Engineer: The target is a histidine kinase, possibly just one domain of it. Where does the antibody Fv sit?

Analyst: On a mostly helical surface, where a hydrophobic patch lies among charged side chains. The structures and outcomes here are a model's predictions, likely but not verified by measurement.

Engineer: The target sequence is: MASPSLVPEGPAIDFNHLERMTLGERGIEQEVLALFRTQLVDLLGRLEKLPREGMSLAHTLKGSARGVGAFAVGDAADQLERNLRAGVTVDADVATLRERVSDALQAIDERLRAR

The starting heavy chain (HC) and light chain (LC) are: VH: QVQLVQSGAEVKKPGASVKVSCKASGYNLYEAYVHWVRQAPGQGLEWIGEFHALVRRINYNEKFKSKATMTVDTSTNTAYMELSSLRSEDTAVYYCASDDGGNYLFAMLYWGQGTLVTVSS VL: DIQMTQSPSSLSASVGDRVTITCSASSSQGLFYWYQQKPGKAPKLLIYDASNLQSGVPSRFSGSGSGTDYTFTISSLQPEDIATYYCQQLSSYPATFGQGTKVEIK

Structure prediction before any mutation:
């Protein structure tokens, strides 16, 4: 089987997943997105400094991202976590994560600004 | 405590370029959207674009996409806007503005004092 | 681009008067803002999310509206309220401002 794709697949946020998770409640969706937005900025800003707690931060971002339907962010965070655990160079993984977070932030802000 | 301080007024000839700086203090510009807005003499406000340095996301008003280049230097907590191929109709006060880096409800909470750019023969 | 039409474009009122400015958008909006700009100064955020008063802004200022129609009110005009007021949207790119409403004292 070929290596996993290095190109993002699907939307930055799967809004169908988010709607199911939030039971179609727009107010709950807005609160979840606002919370996740805050986590994206905080966790990415801390992670790019490659701190000792980097694996824990990547793990948290992975779980939060998958919970809201930001699967590309979740996959990039997972790859970063795995490579941190393996003790290998992760500069490329951090760059990929930034790209996925950038796309997610754009999708979130477009949704929240239009509310 | 929190403030944006812009570089001083500039006088330029047509065809020249100008780079306006916007230094933030009291908060981290890297985690905020930075906006640029212009105001021609006696006219209203016109949005040029926004830039989020942490995620490297840039959104230009299409009108200014070939005129303006926005950057942020995180080591000095300073945003820049460069205007190229200046023409007399680019004469305006140019403002930087930002949210606070946390609350998505704000757009342009903090404002610089403005930089007058005058383009004349 | 979203067109933002303010009304009136200017007004003159007495101290203590109630002042109302409207902003009509060419399509339904989400987050919505009002700014005050005094002569020679940068704009200042007064109202965000259509009706939320920014910290430190006097309670005589208020905002309301949704969809395409928004209203900004000064309940009792004061001399220091001489300024131009702008509505602004960021629901769609590019962000756009209304043309401004100049408020003066009689």
């Amino acid at each position: 089987m070929a290596s996993p794709s290095l190109v993002p697949e699907g939307p930055a946020i799967d809004f169908n997943h988010l709607e199911r998770m939030t039971l179609g409640e727009r107010g709950i969706e807005q609160e979840v997105l606002a919370l996740f937005r805050t986590q994206l900025v905080d966790l990415l800003g801390r992670l790019e400094k490659l701190p000792r707690e980097g694996m824990s931060l990547a793990h948290t971002l992975k779980g939060s991202a998958r919970g809201v339907g930001a699967f590309a962010v979740g996959d990039a965070a997972d790859q970063l976590e795995r490579n941190l655990r393996a003790g290998v160079t992760v500069d490329a993984d951090v760059a990929t994560l930034r790209e996925r977070v950038s796309d997610a932030l754009q999708a979130i802000d477009e949704r929240l600004r239009a509310r | 405590q929190v403030q944006l301080v812009q570089s001083g007024a500039e006088v330029k000839k047509p065809g020249a370029s100008v780079k306006v700086s916007c230094k933030a203090s009291g908060y981290n510009l890297y985690e905020a959207y930075v906006h640029w807005v212009r105001q021609a003499p006696g006219q209203g406000l016109e949005w040029i674009g926004e830039f989020h340095a942490l995620v490297r996301r840039i959104n230009y008003n299409e009108k200014f996409k070939s005129k303006a280049t926005m950057t942020v230097d995180t080591s000095t907590n300073t945003a820049y806007m460069e205007l190229s191929s200046l023409r007399s109709e680019d004469t305006a006060v140019y403002y930087c503005a930002s949210d606070d880096g946390g609350n998505y409800l704000f757009a342009m909470l903090y404002w610089g004092q403005g930089t007058l750019v005058t383009v004349s023969s | 681009d979203i067109q933002m039409t303010q009304s009136p474009s200017s007004l003159s009122a007495s101290v203590g008067d109630r002042v109302t400015i409207t902003c009509s958008a060419s399509s339904s909006q989400g987050l919505f803002y009002w700014y005050q700009q005094k002569p020679g100064k940068a704009p200042k955020l007064l109202i965000y999310d259509a009706s939320n008063l920014q910290s430190g802004v006097p309670s005589r200022f208020s905002g309301s509206g949704s969809g395409t129609d928004y209203t900004f009110t000064i309940s009792s005009l004061q001399p220091e309220d001489i300024a131009t007021y702008y509505c602004q949207q960021l629901s769609s790119y590019p962000a756009t401002f209304g043309q401004g409403t100049k408020v003066e004292i009689k």

Analyst: Numbering is sequential along each chain, and residues without HC or LC belong to the target. Each candidate is compared with the parent, the best design so far.

Engineer: HC Tyr104 packs against Ala34, Arg37 and Leu112. Evaluate HC tyrosine 104 to methionine: better binder, worse or equivalent?

Analyst: Better, by prediction, so it becomes the parent. Methionine makes no lasting contact, but the pose shifts: HC Arg56 gains a salt bridge to Asp103 and a hydrogen bond to the Glu99 backbone, while HC Leu105 meets Arg37. Removing the ring may allow this seating.

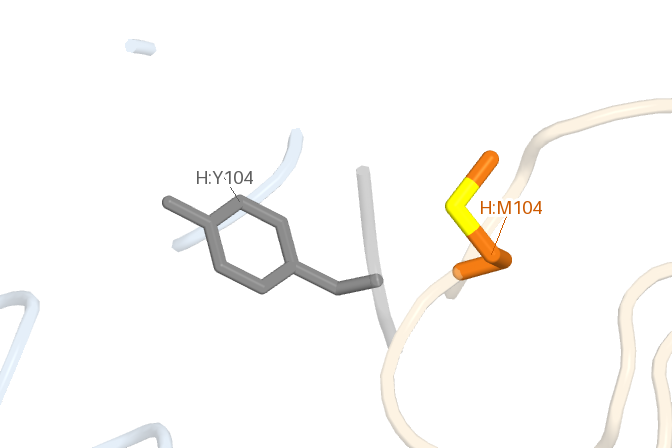
HC tyrosine 104 to methionine, with the old binder laid onto the new pose, old side chain gray, new orange, and no target residue (otherwise blue) near enough to draw. The close-ups each come from a single predicted structure, whose polar contacts are dashed; the text follows the consensus of the predictions, so the two can differ.

Engineer: HC Arg56 contacts Glu99, Ser102, Asp103 and Gln106, and LC Asp49 pairs with Arg115. How does HC arginine 56 to asparagine with LC aspartate 49 to phenylalanine rank?

Analyst: Far below the parent in predicted binding, with no reliable pose. Removing two salt-bridge partners is a plausible cause, though their shares are unknown.

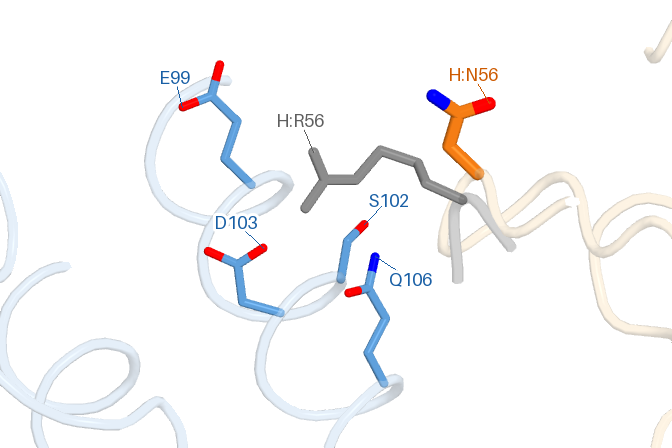
HC arginine 56 to asparagine, laid onto the parent's pose, with Glu99, Ser102, Asp103 and Gln106.

Engineer: HC Gly101 has no stable target contact. Would HC glycine 101 to glutamate disrupt binding?

Analyst: Yes, severely, in the model. Glutamate makes no contact either, yet HC Arg56 loses Glu99 and HC Phe106 loses Leu112. Perhaps the loop needs glycine's flexibility.

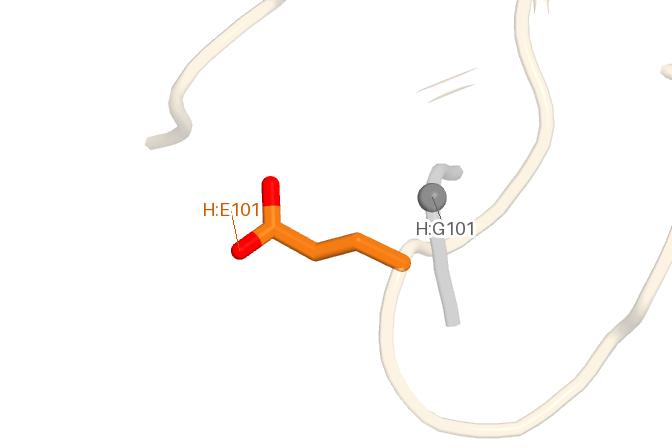
HC glycine 101 to glutamate, with no target residue close enough to show.

Engineer: HC Val55 touches Leu105 and Gln106, while HC Phe106 rests on Asp109, Leu112 and Arg113. After HC valine 55 to tryptophan and HC phenylalanine 106 to glutamate, does the binder attach better?

Analyst: No, it is expected to attach far less well, and its placement is uncertain. Added bulk, added charge or both could be responsible.

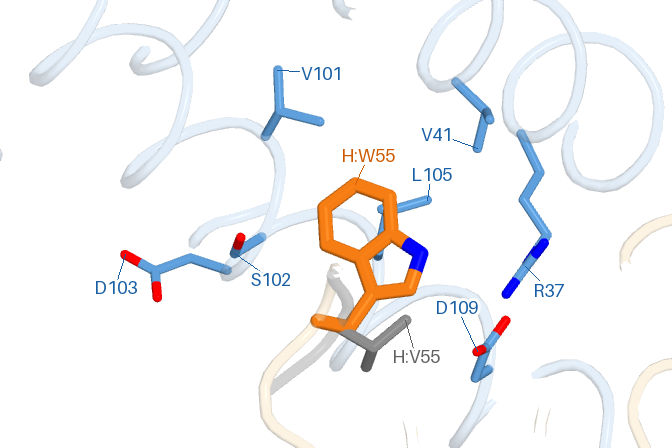
HC valine 55 to tryptophan, laid onto the parent's pose, near Ser102, Leu105 and Asp109.

Engineer: HC Tyr30 grazes Glu48 and Arg98. HC Leu54 packs against Val41 and Leu105, and its backbone bonds to Ser102. Is HC tyrosine 30 to leucine with HC leucine 54 to phenylalanine beneficial?

Analyst: No, it is predicted to be very detrimental. HC Leu30 holds no contact. The phenylalanine adds Leu44 but drops the Ser102 bond, and HC Arg56 trades its Asp103 salt bridge for one with Glu99. The ring may displace the loop, though neither edit is isolated.

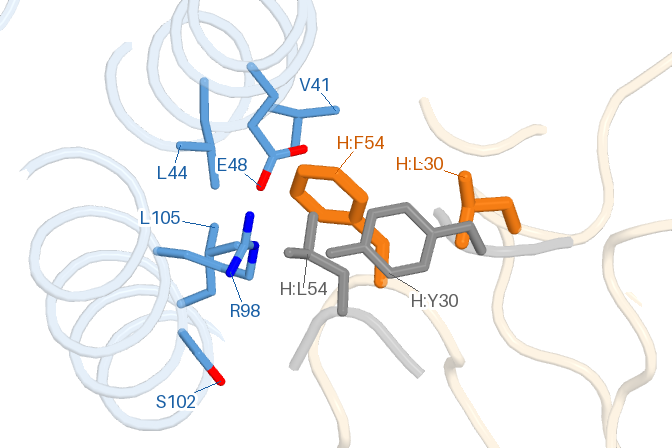
HC tyrosine 30 to leucine and HC leucine 54 to phenylalanine, with Val41, Leu44, Glu48 and Leu105.

Engineer: HC Arg56 pairs with Asp103, and LC Leu90 brushes Arg113. Evaluate HC arginine 56 to tyrosine with LC leucine 90 to isoleucine.

Analyst: A worse binder, by prediction. Isoleucine packs against Arg113 and gains a backbone hydrogen bond there, but tyrosine keeps only the backbone bond to Gln106. Losing the positive charge beside Asp103 may outweigh the gain.

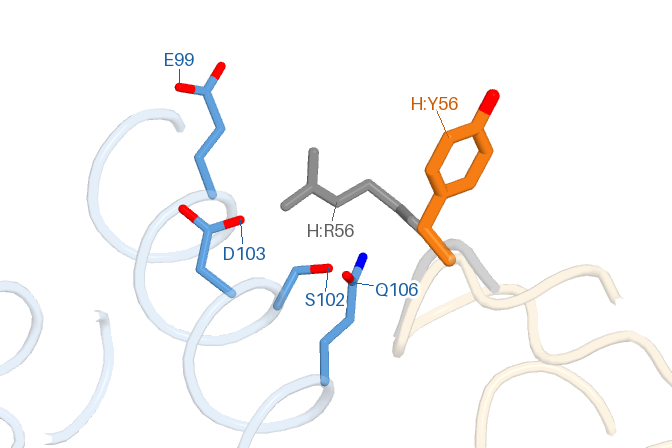
HC arginine 56 to tyrosine, with Glu99, Ser102, Asp103 and Gln106.

Engineer: HC Phe106 lies against Asp109, Leu112 and Arg113. How does HC phenylalanine 106 to lysine rank?

Analyst: About level in predicted binding, so the parent stays. Lysine finds no lasting partner, while HC Tyr33 picks up Arg113 and HC Met104 picks up Arg37. The ring appears dispensable, perhaps because neighbors compensate.

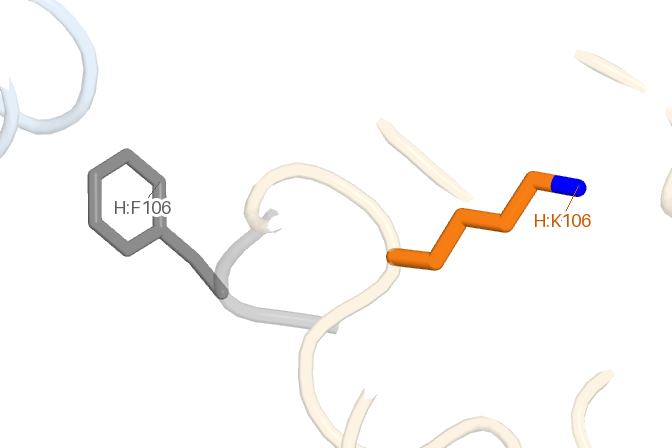
HC phenylalanine 106 to lysine, with the old binder laid onto the new pose and no target residue within drawing range.

Engineer: HC Leu54 sits on Val41 and Leu105. Would HC leucine 54 to tryptophan disrupt binding?

Analyst: Yes, the predicted loss is large. Tryptophan additionally reaches Leu44 and Val101, but HC Glu31 loses Val41, HC Val55 its bond to Gln106, and HC Arg56 its bond to Glu99. The bulk probably pushes neighbors out of position.

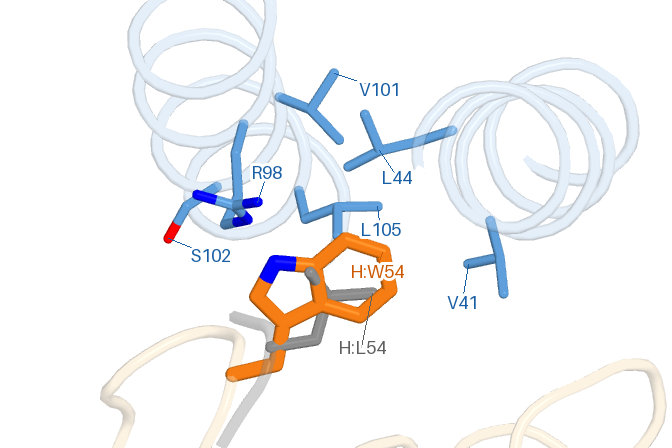
HC leucine 54 to tryptophan, with Val41, Leu44, Val101 and Leu105.

Engineer: Back to HC Phe106, over Asp109, Leu112 and Arg113. Does HC phenylalanine 106 to glutamate alone improve attachment?

Analyst: No, modelled attachment is far weaker, despite a new salt bridge to Arg113. Since lysine is tolerated, negative charge near Asp109 is a likelier culprit than the missing ring.

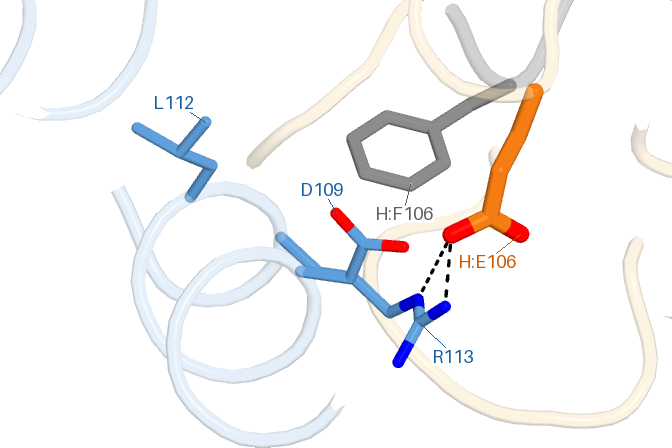
HC phenylalanine 106 to glutamate, with Asp109, Leu112 and Arg113.

Engineer: LC Tyr93 packs against Arg113 and hydrogen-bonds to it. Is LC tyrosine 93 to arginine beneficial?

Analyst: No, it is computed to be highly detrimental, and no trustworthy pose emerges. The new arginine may repel Arg113.

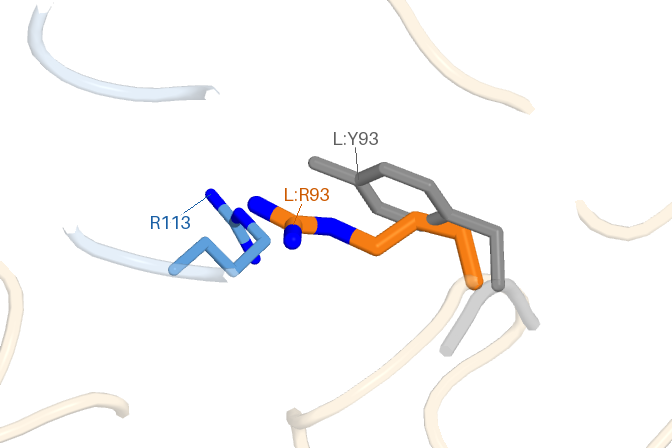
LC tyrosine 93 to arginine, laid onto the parent's pose, with Arg113.

Engineer: LC Ser91 just reaches Arg113, and LC Pro94 has no regular contact. Evaluate LC serine 91 to aspartate with LC proline 94 to serine.

Analyst: A better predicted binder, and the new parent. Aspartate makes a backbone hydrogen bond to Arg113, which the new serine grazes. LC Ser92 bonds to the Glu110 backbone, and LC Tyr93 moves from Arg113 to Glu110. Negative charge near Arg113 and a freer loop could both help, but the credit cannot be divided.

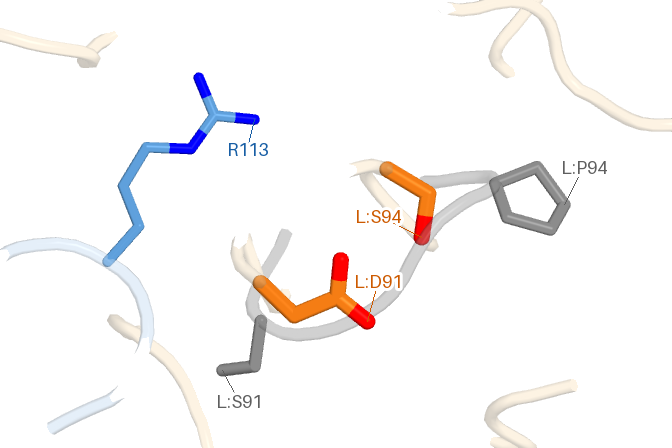
LC serine 91 to aspartate and LC proline 94 to serine, with Arg113.

Engineer: HC Leu54 still contacts Val41, Ser102 and Leu105, and LC Leu90 now packs against Arg113. How does HC leucine 54 to phenylalanine with LC leucine 90 to isoleucine rank?

Analyst: Below the parent in predicted binding. Isoleucine only skims Arg113. Phenylalanine adds Leu44 and Arg98, while HC Arg56 leaves Asp103 and ends up beside the like-charged Arg98. That again suggests crowding at HC 54, although the LC edit may contribute.

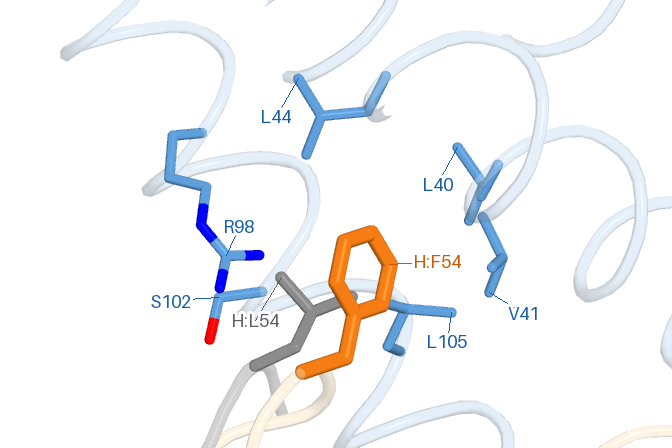
HC leucine 54 to phenylalanine, with Val41, Leu44, Arg98 and Leu105.

Engineer: LC Tyr93 now packs and hydrogen-bonds with Glu110. Would LC tyrosine 93 to threonine disrupt binding?

Analyst: No, predicted binding looks undisturbed, and the parent stays. Threonine only brushes Arg113, and LC Ser92 also loses its Glu110 bond, so those bonds seem to matter little.

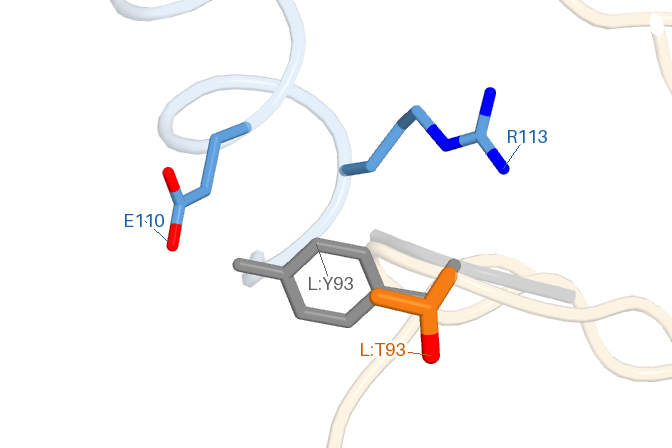
LC tyrosine 93 to threonine, with Glu110 and Arg113.

Engineer: HC Glu31 leans on Val41, and HC Gly101 has no steady partner. After HC glutamate 31 to aspartate and HC glycine 101 to glutamate, does it attach better?

Analyst: No, less well, the model says. Aspartate keeps Val41 and gains a salt bridge to Arg37, but HC Leu105 loses Arg37. HC Glu101 makes no contact and, given its earlier result alone, is the likelier cause.

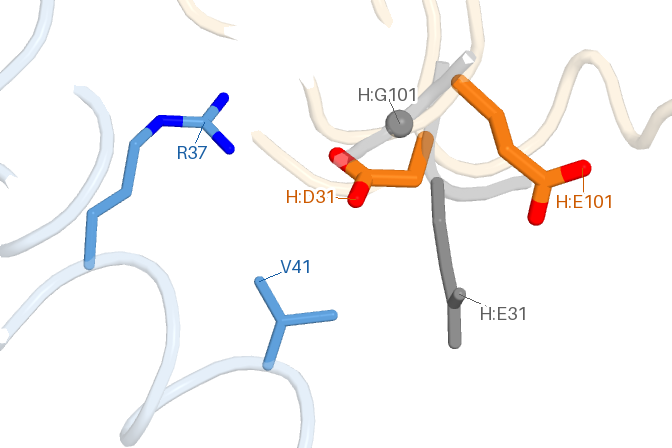
HC glutamate 31 to aspartate and HC glycine 101 to glutamate, with Arg37 and Val41.

Engineer: Neither HC Gly101 nor HC Asn103 holds a target contact. Is HC glycine 101 to glutamate with HC asparagine 103 to aspartate beneficial?

Analyst: No, it is predicted to be detrimental. Neither acid engages the target, HC Met104 meets Ala34 and Arg37, and HC Leu105 loses Arg37. The loop may rearrange, but these contacts do not explain the decline.

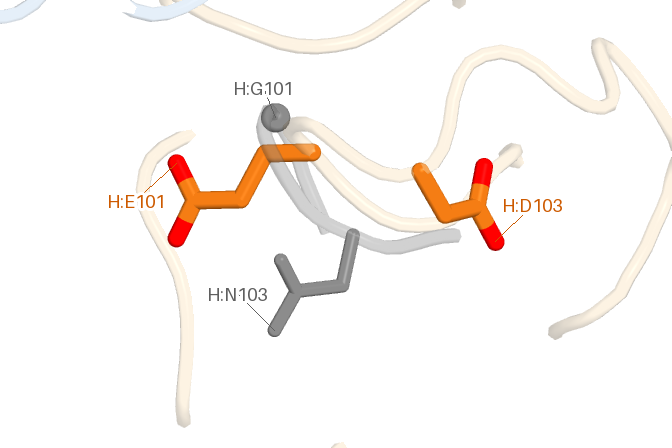
HC glycine 101 to glutamate and HC asparagine 103 to aspartate, with no target residue near enough to draw.

Engineer: HC Val55 packs against Leu105 and Gln106, with a backbone bond to the latter. Evaluate HC valine 55 to leucine.

Analyst: A far worse binder, by prediction. Leucine keeps Leu105 and the backbone bond but stops packing against Gln106, and HC Arg56 loses its hold on Glu99, Ser102 and Asp103. One extra carbon and different branching seem enough to unseat that neighbor.

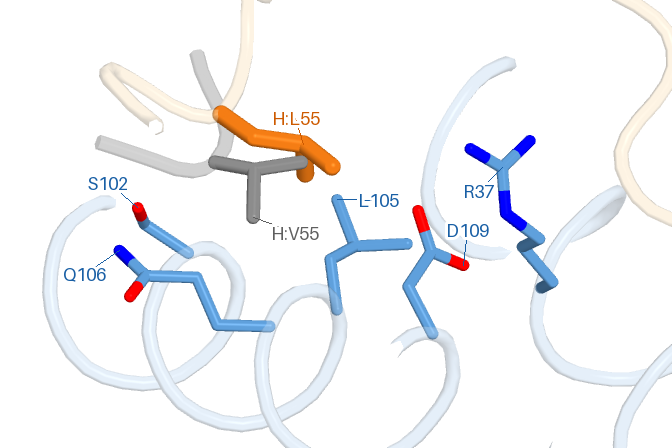
HC valine 55 to leucine, with Ser102, Leu105 and Gln106.

Engineer: HC Tyr33 packs against Asp109 and hydrogen-bonds to it. How does HC tyrosine 33 to phenylalanine rank?

Analyst: Far below the parent in predicted binding. The ring still packs, but the hydrogen bond disappears and HC Arg57 slips off Gln106. The hydroxyl probably gives Asp109 a polar partner it needs.

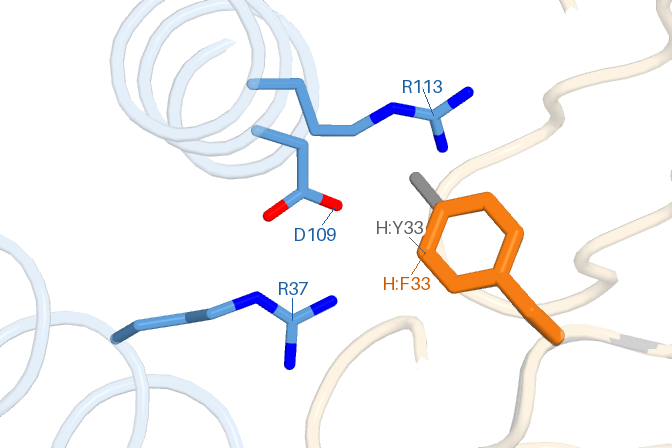
HC tyrosine 33 to phenylalanine, with Arg37, Asp109 and Arg113.

Engineer: Which design is best overall?

Analyst: The one carrying HC tyrosine 104 to methionine, LC serine 91 to aspartate and LC proline 94 to serine. Its predicted binding is far better than the start's, with a confidently modelled interface.

Its sequences are: VH: QVQLVQSGAEVKKPGASVKVSCKASGYNLYEAYVHWVRQAPGQGLEWIGEFHALVRRINYNEKFKSKATMTVDTSTNTAYMELSSLRSEDTAVYYCASDDGGNMLFAMLYWGQGTLVTVSS VL: DIQMTQSPSSLSASVGDRVTITCSASSSQGLFYWYQQKPGKAPKLLIYDASNLQSGVPSRFSGSGSGTDYTFTISSLQPEDIATYYCQQLDSYSATFGQGTKVEIK

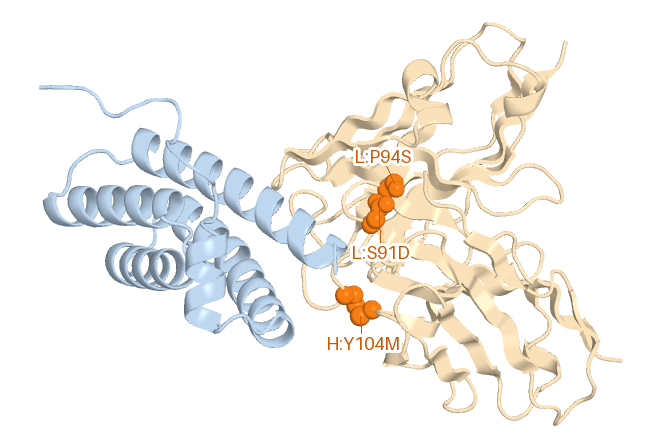
The final complex, target pale blue and binder pale orange, with side chains changed from the start as orange spheres.

Engineer: What does this target want from a binder?

Analyst: The predictions favor modest aliphatic side chains, HC Leu54 and HC Val55, against Val41 and Leu105, a positive HC Arg56 facing Asp103, and the HC Tyr33 hydroxyl on Asp109. They prefer methionine to tyrosine at HC 104, and glycine at HC 101. At the basic end, the best design pairs HC Glu50 with Arg113 and LC Asp49 with Arg115, with LC Asp91 and LC Ser94 favored together.

HC 106 tolerates lysine and LC 93 threonine, but the predictions argue against glutamate at HC 101 or HC 106, arginine at LC 93, and extra bulk at HC 54 or HC 55. An added contact seems worth little if it unsettles those around it.